Q: A tryptophan sits among leucines and lysines on a mostly helical patch of an archaeal PIN domain-containing protein. What does a nanobody need to bind there?

The target is: MIVIDTSALCKFLLKEEGWRDVVPYLQPESDVHAVDMLLTETTNVIWKNVRIYGNFGREDGEKLLGALELLVDKGVITIEENQKYLRRAFELSVEGGIAIYDALFIAQAEALHATLVTCDEKQGKIAEKLGVSVVLL

The starting nanobody is: EVQLVESGGGLVQPGGSLRLSCAASGYSLDYDDPGWYRQAPGKGREFVAAISFIGITDYADSVKGRFTISRDNSKNTVYLQMNSLRAEDTAVYYCAAENVVMIGDIYWGQGTQVTVSS

Predicted structure:
């Protein structure tokens, strides 16, 4: 069982350098989970790439959003409501000096006894210090 | 049922060109990363080229600059333009489509022979 964060999912969806390293963790046997913050953050990354960075046109942004929606609708990623982890995420964010948004994924991984899969080295180190198993991609 | 049908293979002289096509049926390629693989006699299947559902291309070093992958979603078709063909390009070329949503689902065509010979 894994928890995937926005950095790892976006690496796969946007075909960033090394994106193939994410693929094994998106297999059905990985039992992938995330908090619903994943949806908001991923949509914001897509928006920035279309409007701010100019890396993709609107049509490609819509395809990326469609892919995200299908990953959830087909059960590739099991989404949980972030409210479930809010109090624990607050405790972890205060203890670890991290934003609540990042702490939600760590809190979920802790609660599920899951491995956090992330591409964010700083996030991964903080999660490890907080006692969460991490795969850094 | 999903089917990938390759066409455009044949015999060509060194330095020549061929254009391979891969038509998908029973299924839309809109959320697929289709690509081309090849297998020479007595060798394993090797990656040639891929194009993502948002148009990002990737090529094996051995074909970079000579081969161009493209897609036409209105025809549900992927193309491989092969220029400056060499004897070592001789192989059976397979179209494959890897779904970006149903990860682990890979569909293969039956292959088309490309022979580069004098």
């Amino acid at each position: 069982m894994i928890v995937i964060d926005t950095s790892a999912l976006c690496k796969f969806l946007l075909k960033e350098e090394g994106w193939r390293d994410v693929v094994p963790y998106l297999q059905p046997e990985s039992d992938v989970h995330a908090v619903d913050m994943l949806l908001t953050e991923t949509t914001n990354v897509i928006w920035k790439n279309v409007r701010i960075y100019g890396n993709f046109g609107r049509e490609d942004g819509e395809k990326l959003l469609g892919a995200l929606e299908l990953l959830v609708d087909k059960g590739v990623i099991t989404i949980e409501e972030n409210q479930k982890y809010l109090r624990r995420a607050f405790e972890l964010s205060v203890e670890g000096g991290i934003a609540i948004y990042d702490a939600l994924f760590i809190a979920q991984a802790e609660a599920l006894h899951a491995t956090l899969v992330t591409c964010d080295e700083k996030q991964g180190k903080i999660a490890e210090k907080l006692g969460v198993s991490v795969v850094l991609l | 049922e999903v089917q990938l049908v390759e066409s455009g293979g044949g015999l060509v002289q060194p330095g020549g060109s061929l254009r391979l096509s891969c038509a998908a049926s029973g299924y839309s390629l809109d959320y697929d990363d289709p690509g081309w693989y090849r297998q020479a006699p007595g060798k394993g299947r090797e990656f040639v080229a891929a194009i993502s559902f948002i148009g990002i291309t990737d090529y094996a070093d051995s074909v970079k600059g000579r081969f161009t992958i493209s897609r036409d979603n209105s025809k549900n078709t992927v193309y491989l333009q092969m220029n400056s063909l060499r004897a070592e390009d001789t192989a059976v070329y397979y179209c494959a489509a890897e779904n970006v949503v149903m990860i682990g689902d890979i569909y293969w065509g039956q292959g088309t022979q490309v022979t580069v010979s004098s």

A: We can compare each trial with the best design so far, numbering each chain sequentially rather than by an antibody scheme. All structures and outcomes here are computed, with no experimental confirmation.

Q: Does Y31F+I103T compromise recognition of the target?

A: Yes, predicted recognition suffers. In the starting binder, Tyr31 of CDR1 lies against target Lys63, Gly66, Ala67 and Leu70, while Ile103 of CDR3 meets target Phe12 and Leu26. The variant has no reliable pose, and losing the tyrosine hydroxyl cannot be separated from making position 103 polar.

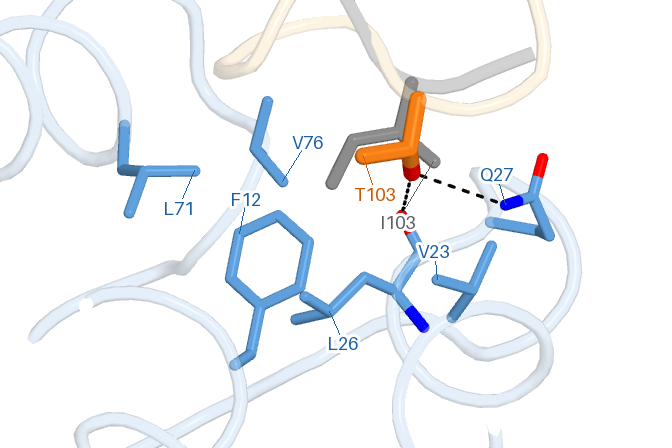
I103T near target Phe12 and Leu26, with the old side chain gray, the new one orange and target residues blue. The close-ups each come from a single predicted structure, whose polar contacts are dashed; the discussion ignores those that don't recur across predictions.

Q: Is the effect of I106F on affinity positive, negative, or null?

A: Negative, as modelled. Ile106 in CDR3 has no consistent target contact, and the phenylalanine variant cannot be placed confidently, so contacts don't explain the loss.

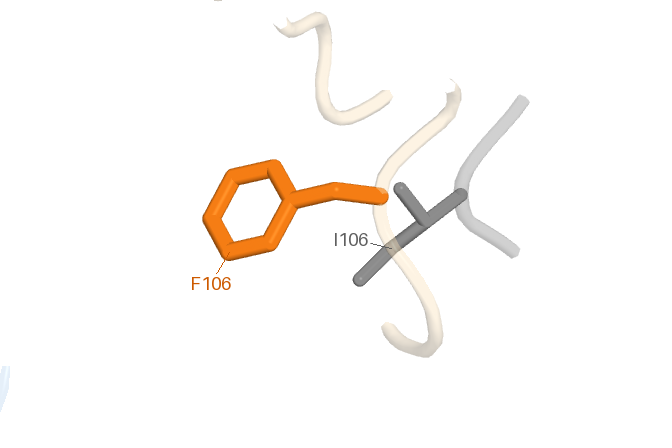
I106F, with no target residue close enough to draw.

Q: How would you rate I54N+V101W?

A: Most likely very harmful. Ile54 in CDR2 rests against target Phe56, Asp60 and Leu64, and Val101 in CDR3 against target Leu70 and Lys74. No dependable pose emerges afterward. Polar asparagine, bulky tryptophan or both could be responsible.

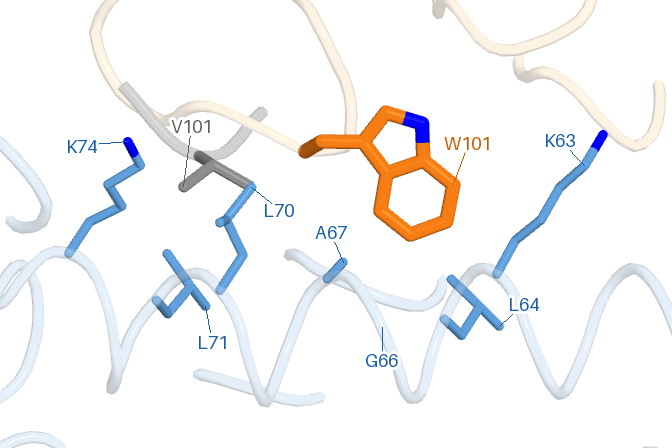
V101W near target Ala67, Leu70, Leu71 and Lys74.

Q: Before I order P34L, does it hurt binding?

A: No, it is predicted to help, and it carries forward. Neither residue at this CDR1 position steadily touches the target. However, binder Val100 gains contact with target Ala67, and binder Ile103 with target Val23. Replacing proline may let the neighboring loops settle differently.

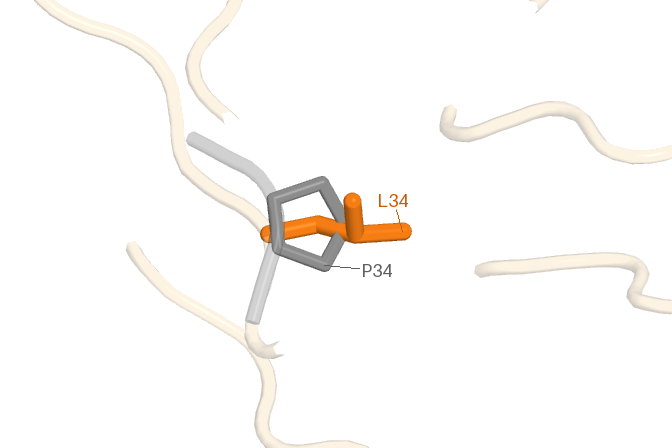
P34L, with no target residue within drawing distance.

Q: I'm worried I103P might wreck binding. Should I be?

A: No, predicted binding improves greatly, making P34L+I103P the best design so far. Like isoleucine, proline nestles against target Phe12, Val23 and Leu26, with a backbone hydrogen bond to Gln27. Unchanged contacts can't explain the gain, though the ring may hold CDR3 in a suitable shape.

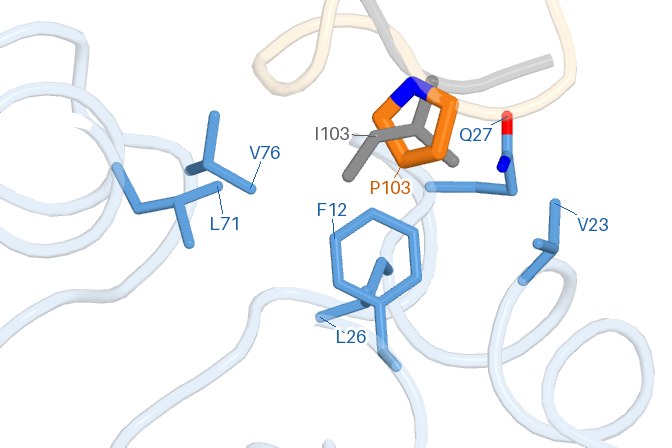
I103P beside target Phe12, Val23, Leu26 and Gln27.

Q: Does V100T compromise recognition?

A: Yes, it is expected to. Val100 in CDR3 touches target Phe12 and Ala67, whereas threonine keeps only Phe12. Nearby contacts shift too: binder Val101 trades target Leu71 for Ala67, and binder Pro103 trades target Val23 for Leu71. Threonine is about valine's size, so its hydroxyl probably suits this nonpolar spot poorly.

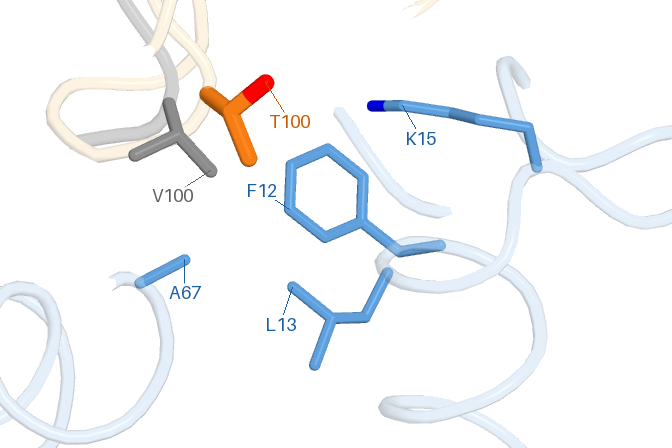
V100T near target Phe12 and Ala67.

Q: Is F53E+V100H positive, negative, or null for affinity?

A: Strongly negative in the prediction. Phe53 in CDR2 covers target Lys63, Leu64 and Ala67, and binder Val100 also meets that alanine. The variant has no trustworthy pose. Adding charge or a larger polar ring could disturb this packing, but the trial doesn't separate them.

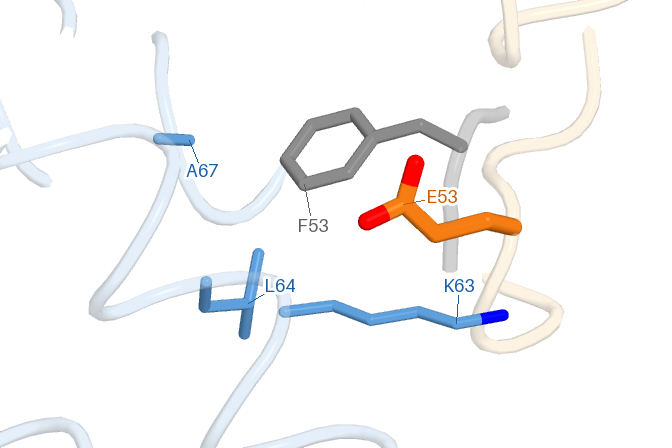
F53E beside target Lys63, Leu64 and Ala67.

Q: Rate Y31I as a modification.

A: Very harmful, most likely. The binder's tyrosine spans target Lys63, Gly66, Ala67 and Leu70, while isoleucine only grazes Leu70. Glycine leaves a shallow space on a helix, which a long, flat ring probably fills better than a short, branched chain.

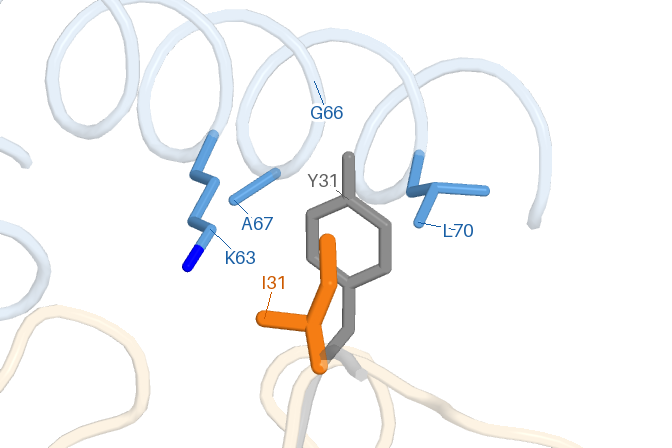
Y31I near target Lys63, Gly66, Ala67 and Leu70.

Q: Before S28T goes on the order sheet, does it hurt binding?

A: No, it is predicted to be essentially neutral, and it isn't kept. Neither serine nor threonine at this CDR1 position makes a lasting target contact, so the extra methyl presumably matters little.

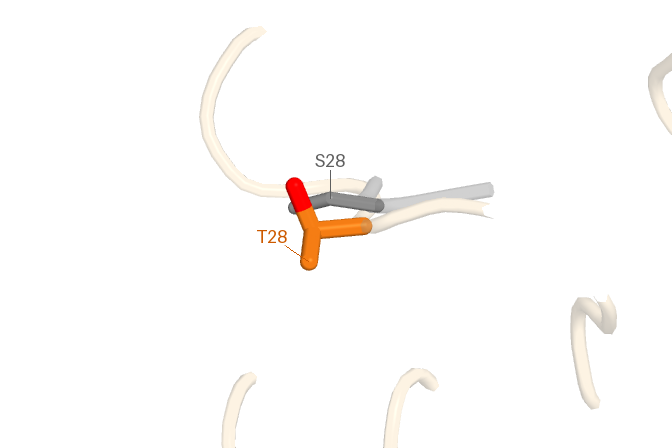
S28T, with no target residue near enough to show.

Q: Should I worry that E98W+V100S might wreck binding?

A: Binding is predicted to worsen. Glu98 in CDR3 forms a salt bridge with target Arg20, while tryptophan instead leans on target Trp19. Binder Ser100 keeps target Phe12 and hydrogen-bonds to Lys15, but loses Ala67. The new contacts may not repay the lost charge pairing and nonpolar fit, though neither substitution can be blamed alone.

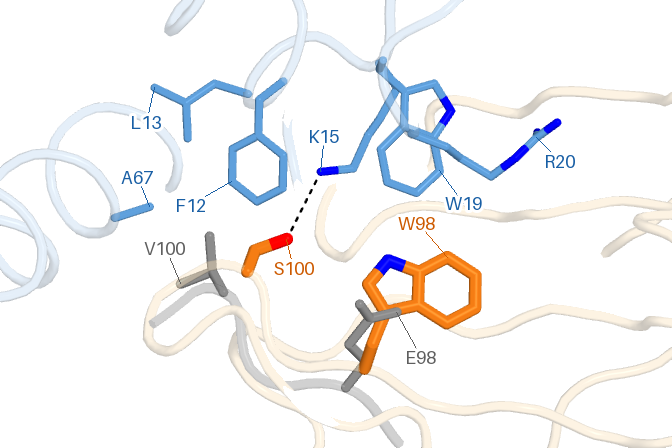
E98W+V100S near target Phe12, Lys15, Trp19, Arg20 and Ala67.

Q: Does P103L compromise recognition?

A: Yes, severely, according to the prediction. Leucine still reaches target Phe12 and Leu26 but loses Val23 and the backbone hydrogen bond to Gln27. Binder Val100 also leaves target Ala67. Since isoleucine trails proline too, loop shape seems to matter here beyond hydrophobicity.

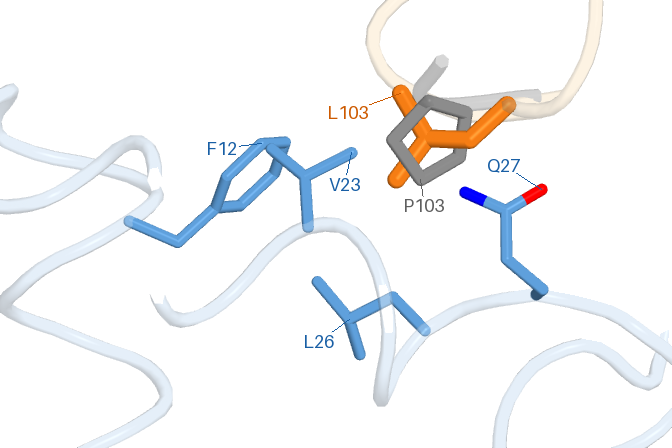
P103L beside target Phe12, Val23, Leu26 and Gln27.

Q: Is the effect of I56Y positive, negative, or null?

A: About null, as computed, so isoleucine stays. Ile56 in CDR2 contacts target Lys15 and Phe56, while tyrosine instead hydrogen-bonds to the backbone of target Asn55. Binder Ser52 and Ile54 also lose some packing. The new bond may roughly offset those losses.

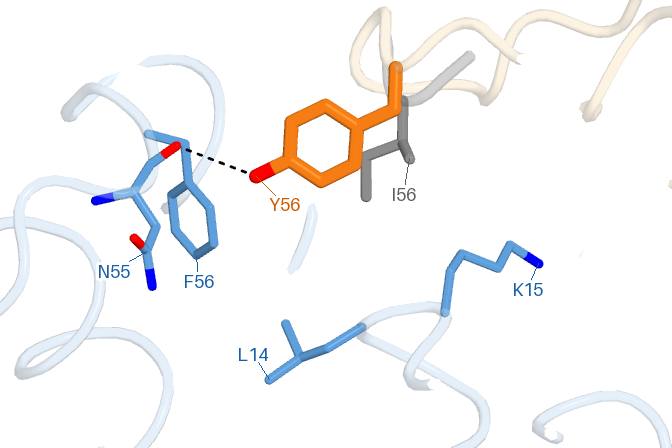
I56Y near target Lys15, Asn55 and Phe56.

Q: What is your rating of F53D?

A: Most likely very damaging. Aspartate keeps contact with target Lys63 but loses the backbone hydrogen bond to it, along with the packing against Leu64 and Ala67. A small, charged group apparently cannot replace the ring, even beside a lysine.

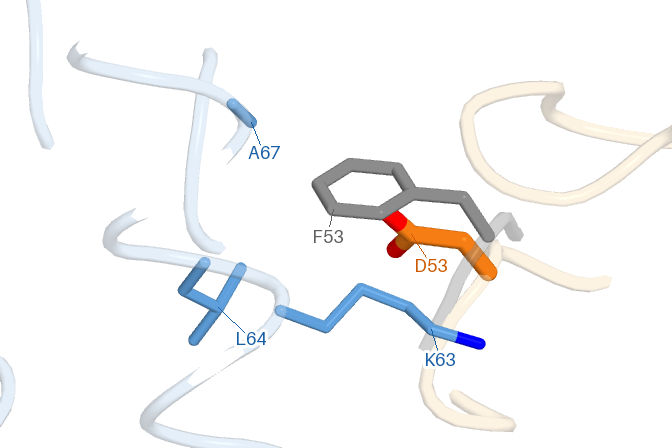
F53D beside target Lys63, Leu64 and Ala67.

Q: If I order D30I, does binding suffer?

A: No, predicted binding is about the same, and the substitution is left out. Asp30 in CDR1 makes a backbone hydrogen bond to target Lys63, while isoleucine has no stable contact. That bond therefore seems dispensable.

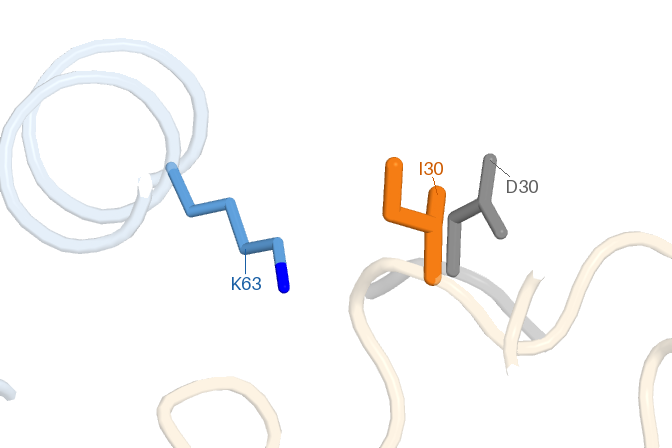
D30I near target Lys63.

Q: I'm worried about I56Q+I106F. Should I be?

A: No, the pair is expected to enhance binding, and it joins the best design so far. Binder Gln56 keeps target Lys15, gives up Phe56 and hydrogen-bonds to the backbone of Leu14. Binder position 106, previously without steady contact, now brushes target Arg20. Glutamine's amide suits an exposed backbone, and I106F alone fares poorly in the starting design, but that background differs, so the credit remains uncertain.

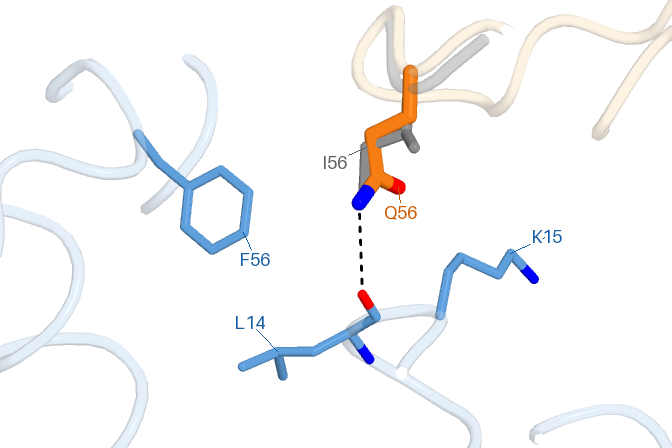
I56Q near target Leu14, Lys15 and Phe56.

Q: Does V101E compromise recognition?

A: Yes, modelled recognition weakens. Binder Val101 sits against target Leu70, Leu71 and Lys74. Glutamate retains only Lys74, without a salt bridge, so losing nonpolar contact with the leucines is the likely cost.

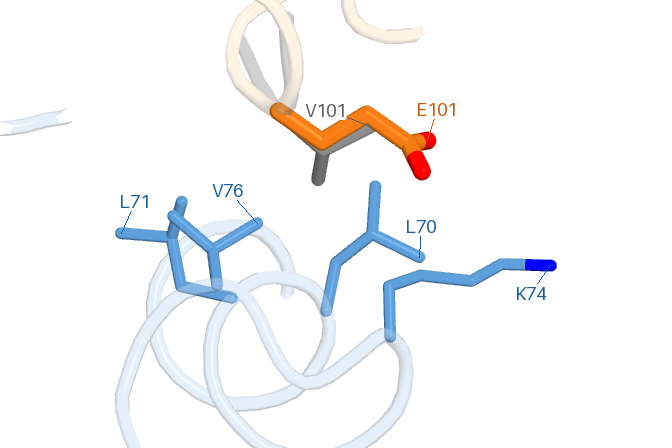
V101E beside target Leu70, Leu71 and Lys74.

Q: Which design comes out best overall?

A: The one carrying P34L+I56Q+I103P+I106F, which has a confidently modelled interface and is predicted to bind far better than the start.

Its sequence is: EVQLVESGGGLVQPGGSLRLSCAASGYSLDYDDLGWYRQAPGKGREFVAAISFIGQTDYADSVKGRFTISRDNSKNTVYLQMNSLRAEDTAVYYCAAENVVMPGDFYWGQGTQVTVSS

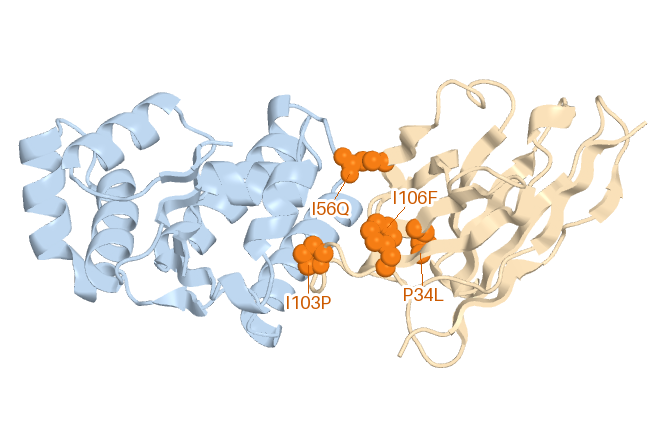
The final complex, with the target pale blue, the binder pale orange and side chains that differ from the start as orange spheres.

Q: What does this target want from a binder?

A: The predictions favor close, largely nonpolar packing on its helices. On the binder, that means aromatic rings at 31 and 53, compact hydrophobic residues at 100 and 101, and probably isoleucine at 54. They favor proline at 103, facing target Phe12, Val23 and Leu26, and leucine at binder position 34, which seems to act indirectly.

Around that core, binder Asp33 and Glu98 pair with target Lys15 and Arg20, though neither salt bridge is tested alone. Binder position 56 accepts a side chain that hydrogen-bonds to the target backbone, with glutamine favored in combination with Phe106. The predictions argue against acidic residues at 53 or 101, polar ones at 100, isoleucine in place of the ring at 31, and exchanging Pro103 for a larger aliphatic residue.